Interviewer: The target is glucosamine-6-phosphate isomerase from Staphylococcaceae: MALNFRIYETKHDADLFLADQLRKQISLNPDSTLVLDLNDTLDNAYDYLIGEVNNHPVNLANVKLLLANGDGGAKFNALDIPEQQIRNVKSDDDLNRYLDKKEKVNVAVLNLDHEFKGFKSGSSDDLFKAKELFIYASGSGASETVRKLYDADMSKDSPLSKVKNHRMVTVILDAEAASKLDRDIREFYTYKFA

The starting minibinder is: SLFEEIARSAADYVESNPDDPELFKRTLREGAQNLVRLLKMYGRPDAEREARRILAQAERAGDDNEARRRAFERMKRLVERLT

Predicted structure:
């Protein structure tokens, strides 16, 4: 099992951690392709990302933002990313249309809810082949699904099993979302944002 | 056990793919940090000392992939002893 939980006492700190990881990814690889789940739960993390990039400029000329599971994304226009490199995607077909044959998604950020599929309405097999996954959950309403991810049978062909089988997964939680995990798990994986 | 599960996970997390040396560098450092944290939490001072040496070796390696690979092999041996 390769799941790496990151539990923060507050949603604010979980949002800051995710934003910091995404900025670091872009700074390290200015040719990154990112899939960002458009879910209201992640809105503040994306606001912090935009603020961090604007205060600490990074090279955005070759960054691709692929926006999943929603119709929004106007806030990302505040970044100096060429408009043709920001696209909404609904499936692996959309994903593959925007990526060259050799390109892979570097990072996918996905919100974990009880209907978790990757893309809401399309095939996600290639989405789950992203080099790195950030799985995000916040609030007590997500706690049962977080437990289901932890308990998921790795031999099955389900979205949770694909996450659990992935080599590079960070599961970012606030304390409420982690509340159904065993106490020893919560103690080991609880961090303070520095 | 949870201890063994976390120890295995630290080594499994390391991505030693030569096509992405920065990912190898990051995941090796983070895996070693997780081992240090685990061994401190469970009161294993001899193993914790070894994990701290592995972490220091990984950080001193810089861009030297051979040094990073040596640190990773050392980590795998430590995890084997713990599990």
């Amino acid at each position: 099992m390769a799941l790496n939980f990151r539990i923060y006492e507050t949603k604010h700190d979980a949002d800051l951690f995710l934003a910091d990881q995404l900025r670091k990814q872009i700074s390290l690889n200015p040719d990154s392709t990112l899939v960002l789940d458009l879910n209201d739960t992640l809105d503040n993390a994306y606001d912090y990302l935009i603020g961090e990039v604007n205060n600490h400029p990074v090279n955005l000329a070759n960054v691709k933002l692929l926006l999943a599971n929603g119709d929004g994304g106007a806030k990302f226009n505040a970044l100096d990313i060429p408009e043709q490199q920001i696209r909404n995607v609904k499936s692996d077909d959309d994903l593959n249309r925007y990526l060259d044959k050799k390109e892979k998604v570097n990072v996918a950020v996905l919100n974990l809810d009880h209907e978790f599929k990757g893309f809401k309405s399309g095939s996600s097999d290639d989405l789950f082949k992203a080099k790195e996954l950030f799985i995000y959950a916040s609030g007590s309403g997500a706690s049962e699904t977080v437990r289901k991810l932890y308990d998921a049978d790795m031999s099955k062909d389900s979205p949770l099993s694909k996450v659990k089988n992935h080599r590079m997964v960070t599961v970012i939680l606030d304390a409420e979302a982690a509340s159904k995990l065993d106490r020893d798990i919560r103690e080991f994986y609880t961090y303070k944002f520095a | 056990s949870l201890f063994e599960e976390i120890a295995r996970s630290a080594a499994d997390y390391v991505e030693s793919n030569p096509d992405d040396p920065e990912l190898f560098k990051r995941t090796l450092r983070e895996g070693a940090q997780n081992l240090v944290r685990l061994l401190k939490m469970y009161g294993r001072p001899d193993a914790e000392r070894e994990a701290r040496r592995i972490l220091a070796q990984a950080e001193r390696a810089g861009d030297d992939n051979e040094a990073r690979r040596r640190a990773f092999e050392r980590m795998k041996r430590l995890v084997e002893r713990l599990t």

Designer: However plausible, the structures and binding effects here are all computed, not measured.

Interviewer: Briefly, what does tyrosine in place of the binder's Asp20 do to binding?

Designer: It impairs predicted binding, so the starting design remains the incumbent, the best so far. Asp20 sits in a loop, grazing the target's Lys131. The variant has no reliable pose, but losing a negative charge near that lysine may matter.

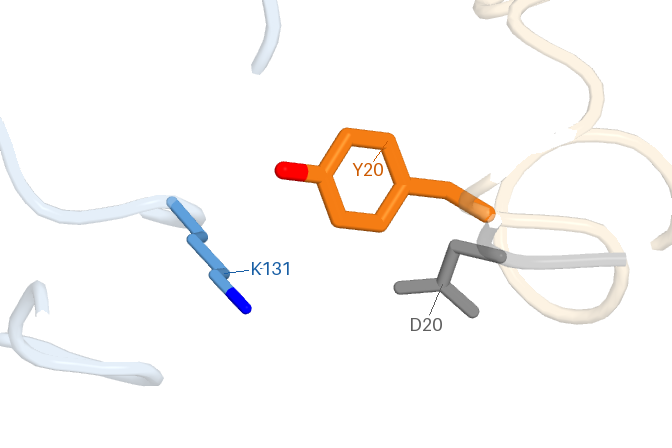
Tyrosine (orange) in place of the binder's Asp20 (gray), with the target's Lys131 (blue). In every panel, a dashed line is a polar contact in that particular model; only those that persist from model to model count as bonds in the text.

Interviewer: Does the variant with isoleucine in place of Arg37 retain less affinity than the incumbent?

Designer: Yes, it is predicted to retain less. From the binder's second helix, Arg37 hydrogen-bonds to the target's backbone at Phe188 and Thr190 and rests against Phe188 and Tyr191. The variant's placement is uncertain, but an isoleucine side chain cannot donate those bonds.

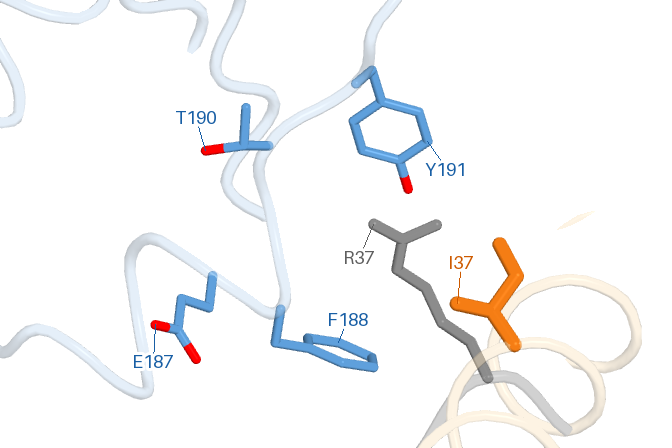
Isoleucine in place of Arg37, with the target's Phe188, Thr190 and Tyr191.

Interviewer: Is it harmful or helpful to put lysine in place of Glu5, methionine of Ile6, leucine of Glu22 and phenylalanine of Leu38?

Designer: Very harmful, the predictions suggest. In the incumbent, Glu5 hydrogen-bonds to the target's Tyr150, Ile6 and Leu38 meet its Phe188 from the first and second helices, and Glu22 has no lasting contact. No dependable pose emerges, and no single substitution can be blamed.

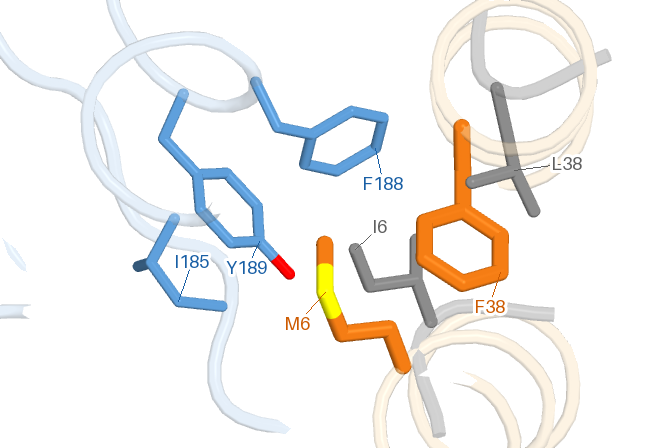
Methionine in place of Ile6 and phenylalanine of Leu38, with the target's Ile185, Phe188 and Tyr189.

Interviewer: And binding with leucine in place of Ile6, isoleucine of Val14, aspartate of Asn34 and phenylalanine of Met41?

Designer: Impaired, as modelled. Val14 makes no steady contact, but Ile6, Asn34 and Met41 all lie against the target's Phe188, and Asn34 hydrogen-bonds to its Tyr191. Disturbing that cluster may be the cost, though the new contacts are unresolved.

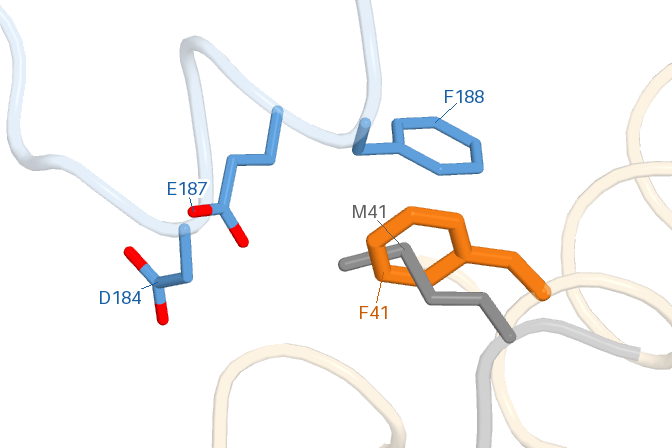
Phenylalanine in place of Met41, with the target's Asp184, Glu187 and Phe188.

Interviewer: Does tryptophan in place of Leu38 leave less affinity?

Designer: Yes, far less is predicted. Leu38 sits against the target's Phe188, and the variant cannot be placed with confidence. The bulky indole probably crowds a spot that leucine fits.

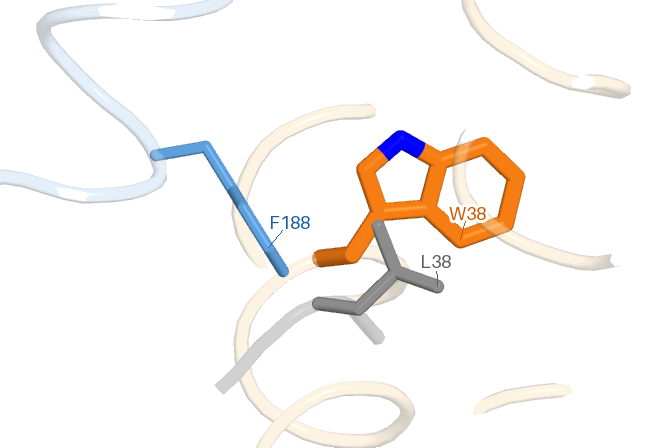
Tryptophan in place of Leu38, with the target's Phe188.

Interviewer: Harmful or helpful: leucine in place of Glu5, phenylalanine of Tyr13, glutamine of Glu15 and asparagine of Asp20?

Designer: Very harmful, by prediction. On the first helix, Tyr13 touches the target's Asn4 and Met168, and Glu15 forms a salt bridge with its Arg167. The variant's pose is unsettled, but removing acids near the target's Arg167 and Lys131 could contribute.

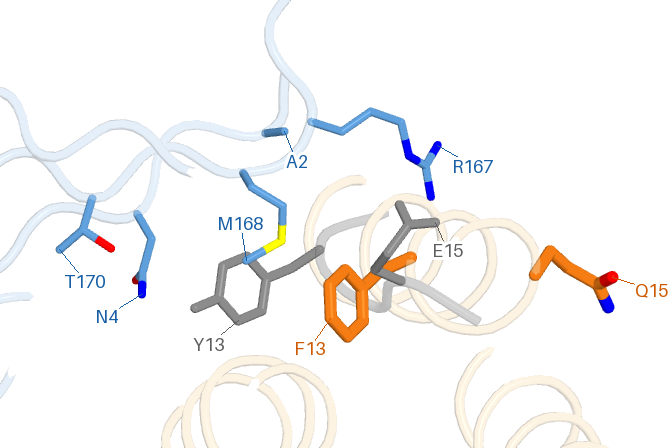
Phenylalanine in place of Tyr13 and glutamine of Glu15, overlaid on the earlier pose, with the target's Asn4, Arg167 and Met168.

Interviewer: Briefly, serine in place of Arg37?

Designer: It weakens computed binding and leaves the pose in doubt. Serine can donate a hydrogen bond, but is probably too short to reach the target backbone that arginine engages.

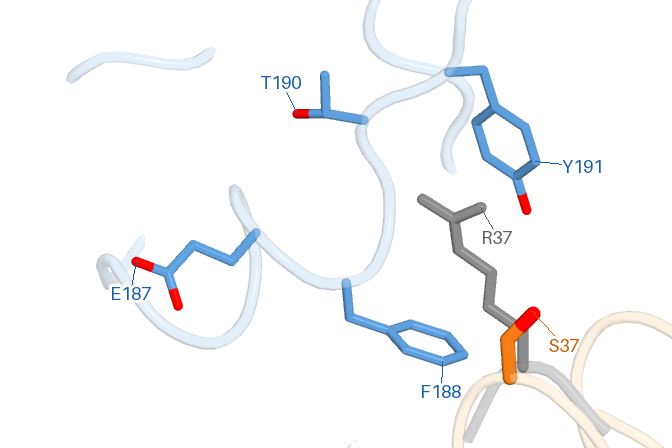
Serine in place of Arg37, with the target's Phe188, Thr190 and Tyr191.

Interviewer: Is less affinity retained with lysine in place of both Glu5 and Glu22, valine of Tyr13 and leucine of Arg26?

Designer: Yes, much less is expected. Leucine cannot keep the salt bridge from Arg26, on the second helix, to the target's Glu132, and valine has less reach toward its Met168. Without a trustworthy pose, either explanation is tentative.

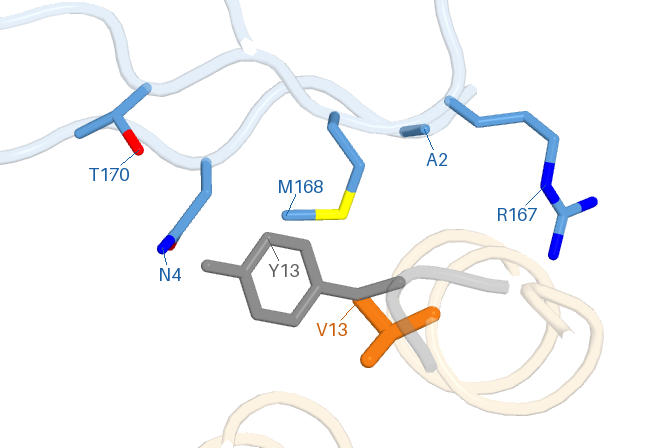
Valine in place of Tyr13, overlaid on the earlier pose, with the target's Asn4 and Met168.

Interviewer: Is arginine in place of Tyr13 harmful or helpful?

Designer: Very helpful, by prediction, and this variant becomes the incumbent. Arginine keeps tyrosine's packing against the target's Asn4 and Met168 and adds a hydrogen bond to its Val169 backbone. A long, flexible side chain with a bond-donating tip seems to suit this spot. Elsewhere, the binder's Ser16 gains contact with the target's Arg167, while Glu5 and Ser9 lose their hydrogen bonds to the target's Tyr150 and Met1.

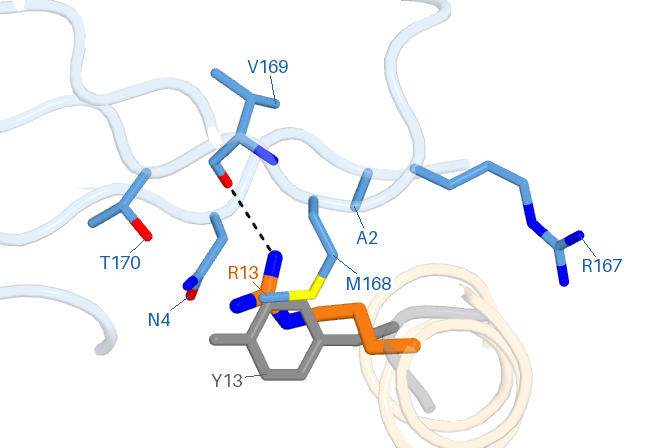
Arginine in place of Tyr13, with the target's Asn4, Met168 and Val169.

Interviewer: What happens to binding with leucine in place of Ser9, histidine of both Arg13 and Asp20, and lysine of Met41?

Designer: Modelled binding falls sharply. The binder shifts, bringing Leu9 and His13 against the target's Phe188 region. Lys41 pairs with the target's Glu187, but the bond to its Val169, the salt bridge from Asp20 to its Lys131 and some packing against its Met168 disappear. The new contacts apparently don't compensate.

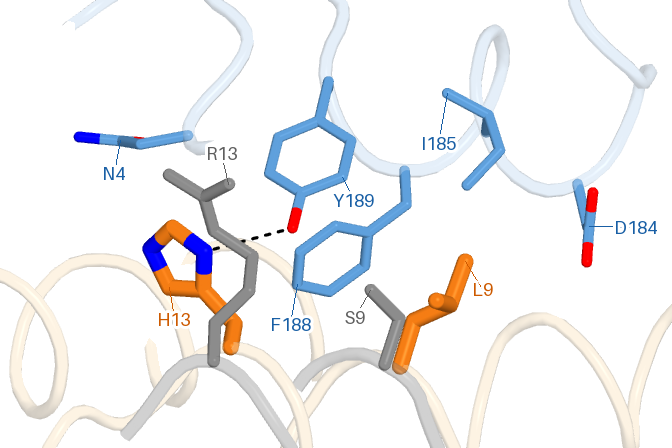
Histidine in place of Arg13 and leucine of Ser9, the old binder overlaid on the new pose, with the target's Ile185, Phe188 and Tyr189.

Interviewer: Does the variant with lysine in place of Arg37 retain less affinity?

Designer: No, about the same is predicted, so the incumbent stays. Lysine loses the packing against the target's Tyr191 but still bonds to its backbone at Phe188 and Thr190, suggesting those bonds matter more.

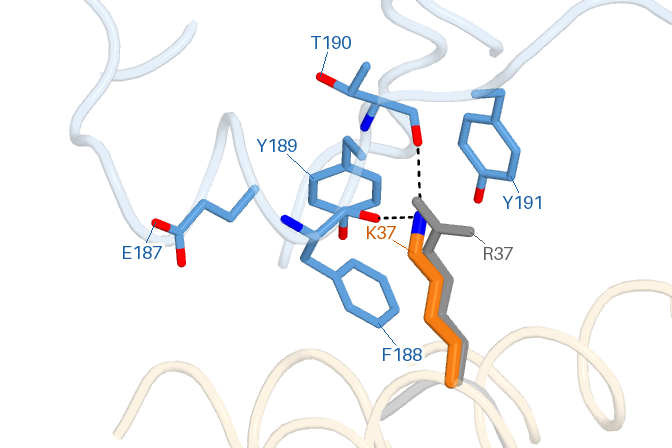
Lysine in place of Arg37, with the target's Phe188, Thr190 and Tyr191.

Interviewer: Does tyrosine in place of Arg37 harm or help?

Designer: It harms predicted binding. Tyrosine only brushes the target's Phe188, and the backbone bonds vanish. A ring seems a poor substitute for a long, positively charged donor.

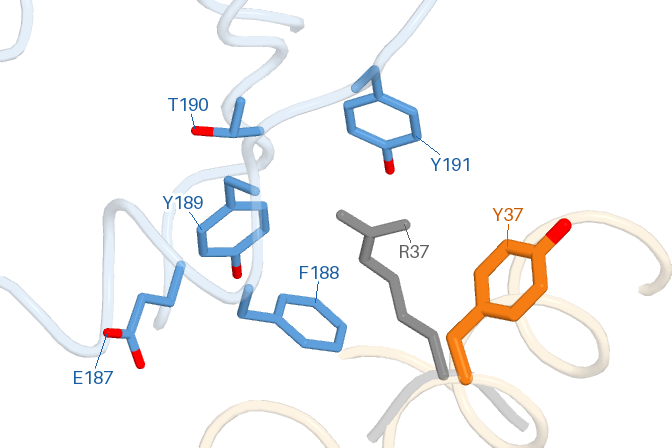
Tyrosine in place of Arg37, with the target's Phe188, Thr190 and Tyr191.

Interviewer: Briefly, that same tyrosine plus glycine in place of Arg13, histidine of Asn17 and asparagine of Arg26?

Designer: Computed binding is greatly impaired. The loop residue Asn17 only skims the target, but the replaced arginines engage its backbone and its Glu132. No clear pose remains, and glycine may also loosen the first helix.

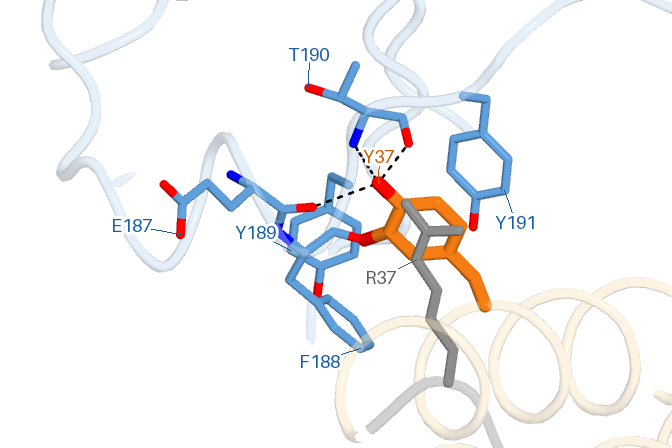
Tyrosine in place of Arg37 in the combined variant, with the target's Phe188, Thr190 and Tyr191.

Interviewer: Is affinity lower with proline in place of Arg13, isoleucine of Asn17, and glutamate of both Asn34 and Arg37?

Designer: Yes, far lower, as predicted. Asn17 and Asn34 touch the target only lightly in the incumbent, so I suspect the arginines. Neither replacement can donate their hydrogen bonds, and proline tends to break helices. The new contacts are too uncertain to confirm this.

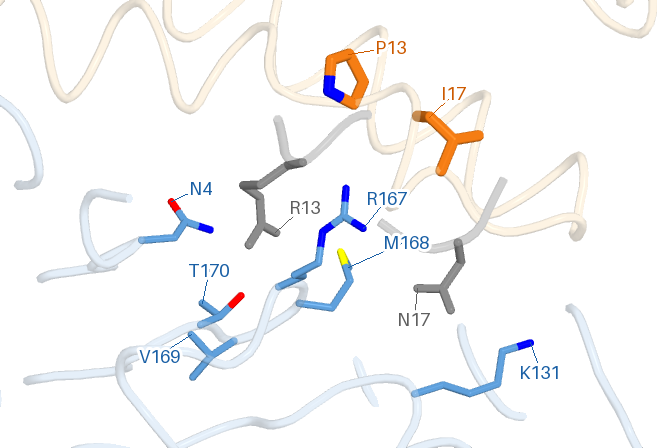
Proline in place of Arg13 and isoleucine of Asn17, overlaid on the earlier pose, with the target's Lys131, Met168 and Val169.

Interviewer: Harmful or helpful: leucine in place of Ala11, alanine of Ser16, arginine of Met41 and aspartate of Asn65?

Designer: Helpful, the predictions suggest, and all four carry forward. Arg41 keeps methionine's contact with the target's Phe188, while also lying against its Glu187 and bonding to that residue's backbone. Ala16 still touches the target's Arg167, which gains salt bridges from the binder's Asp12 and Glu15. Leu23 gains packing against the target's Lys131, while Arg13 and Ala16 lose theirs against its Asn4 and Met168, respectively. Leu11 and Asp65 make no steady contact. Arg41 is a plausible contributor, but no variant isolates it.

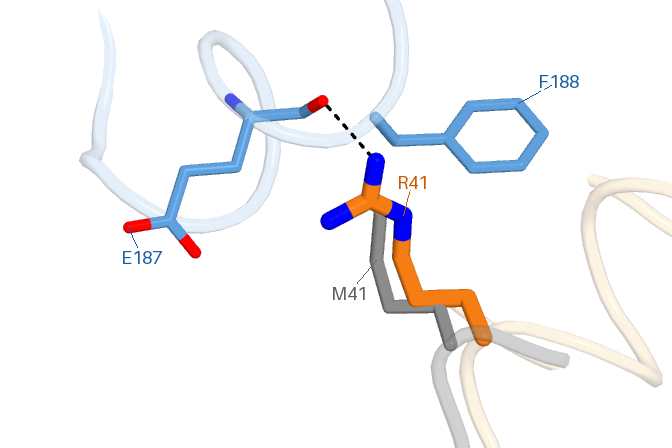
Arginine in place of Met41, with the target's Glu187 and Phe188.

Interviewer: Which design is best overall?

Designer: That variant, predicted to bind far better than the start: SLFEEIARSALDRVEANPDDPELFKRTLREGAQNLVRLLKRYGRPDAEREARRILAQAERAGDDDEARRRAFERMKRLVERLT

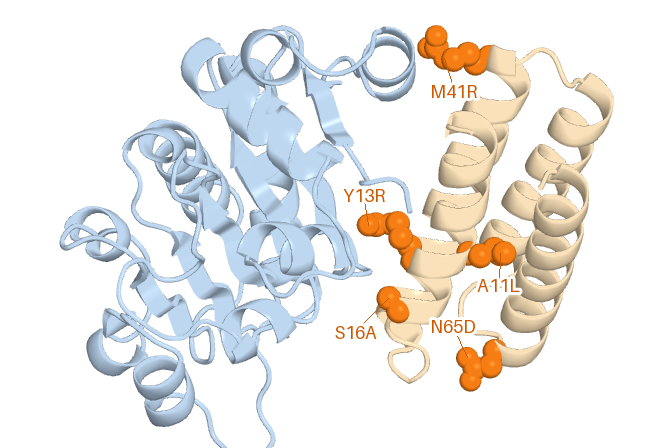
The final complex, with the target pale blue, the binder pale orange and side chains that differ from the start as orange spheres.

Interviewer: What does this target want from a binder?

Designer: The predictions favor long, positively charged side chains that reach its backbone: arginine at binder position 13, arginine or lysine at 37 and, less certainly, arginine at 41. They favor moderately sized hydrophobic residues, with Ile6 and Leu38 against the target's Phe188, Leu2 against its Ile185 and Leu23 against its Met168. The best design also matches charges, pairing Asp12 and Glu15 with the target's Arg167, Asp20 with its Lys131 and Arg26 with its Glu132.

The predictions argue against tryptophan at binder position 38, tyrosine at 20, and isoleucine, serine or tyrosine at 37. Combinations that remove salt bridges or Arg13 also fare badly, though the blame there cannot be divided.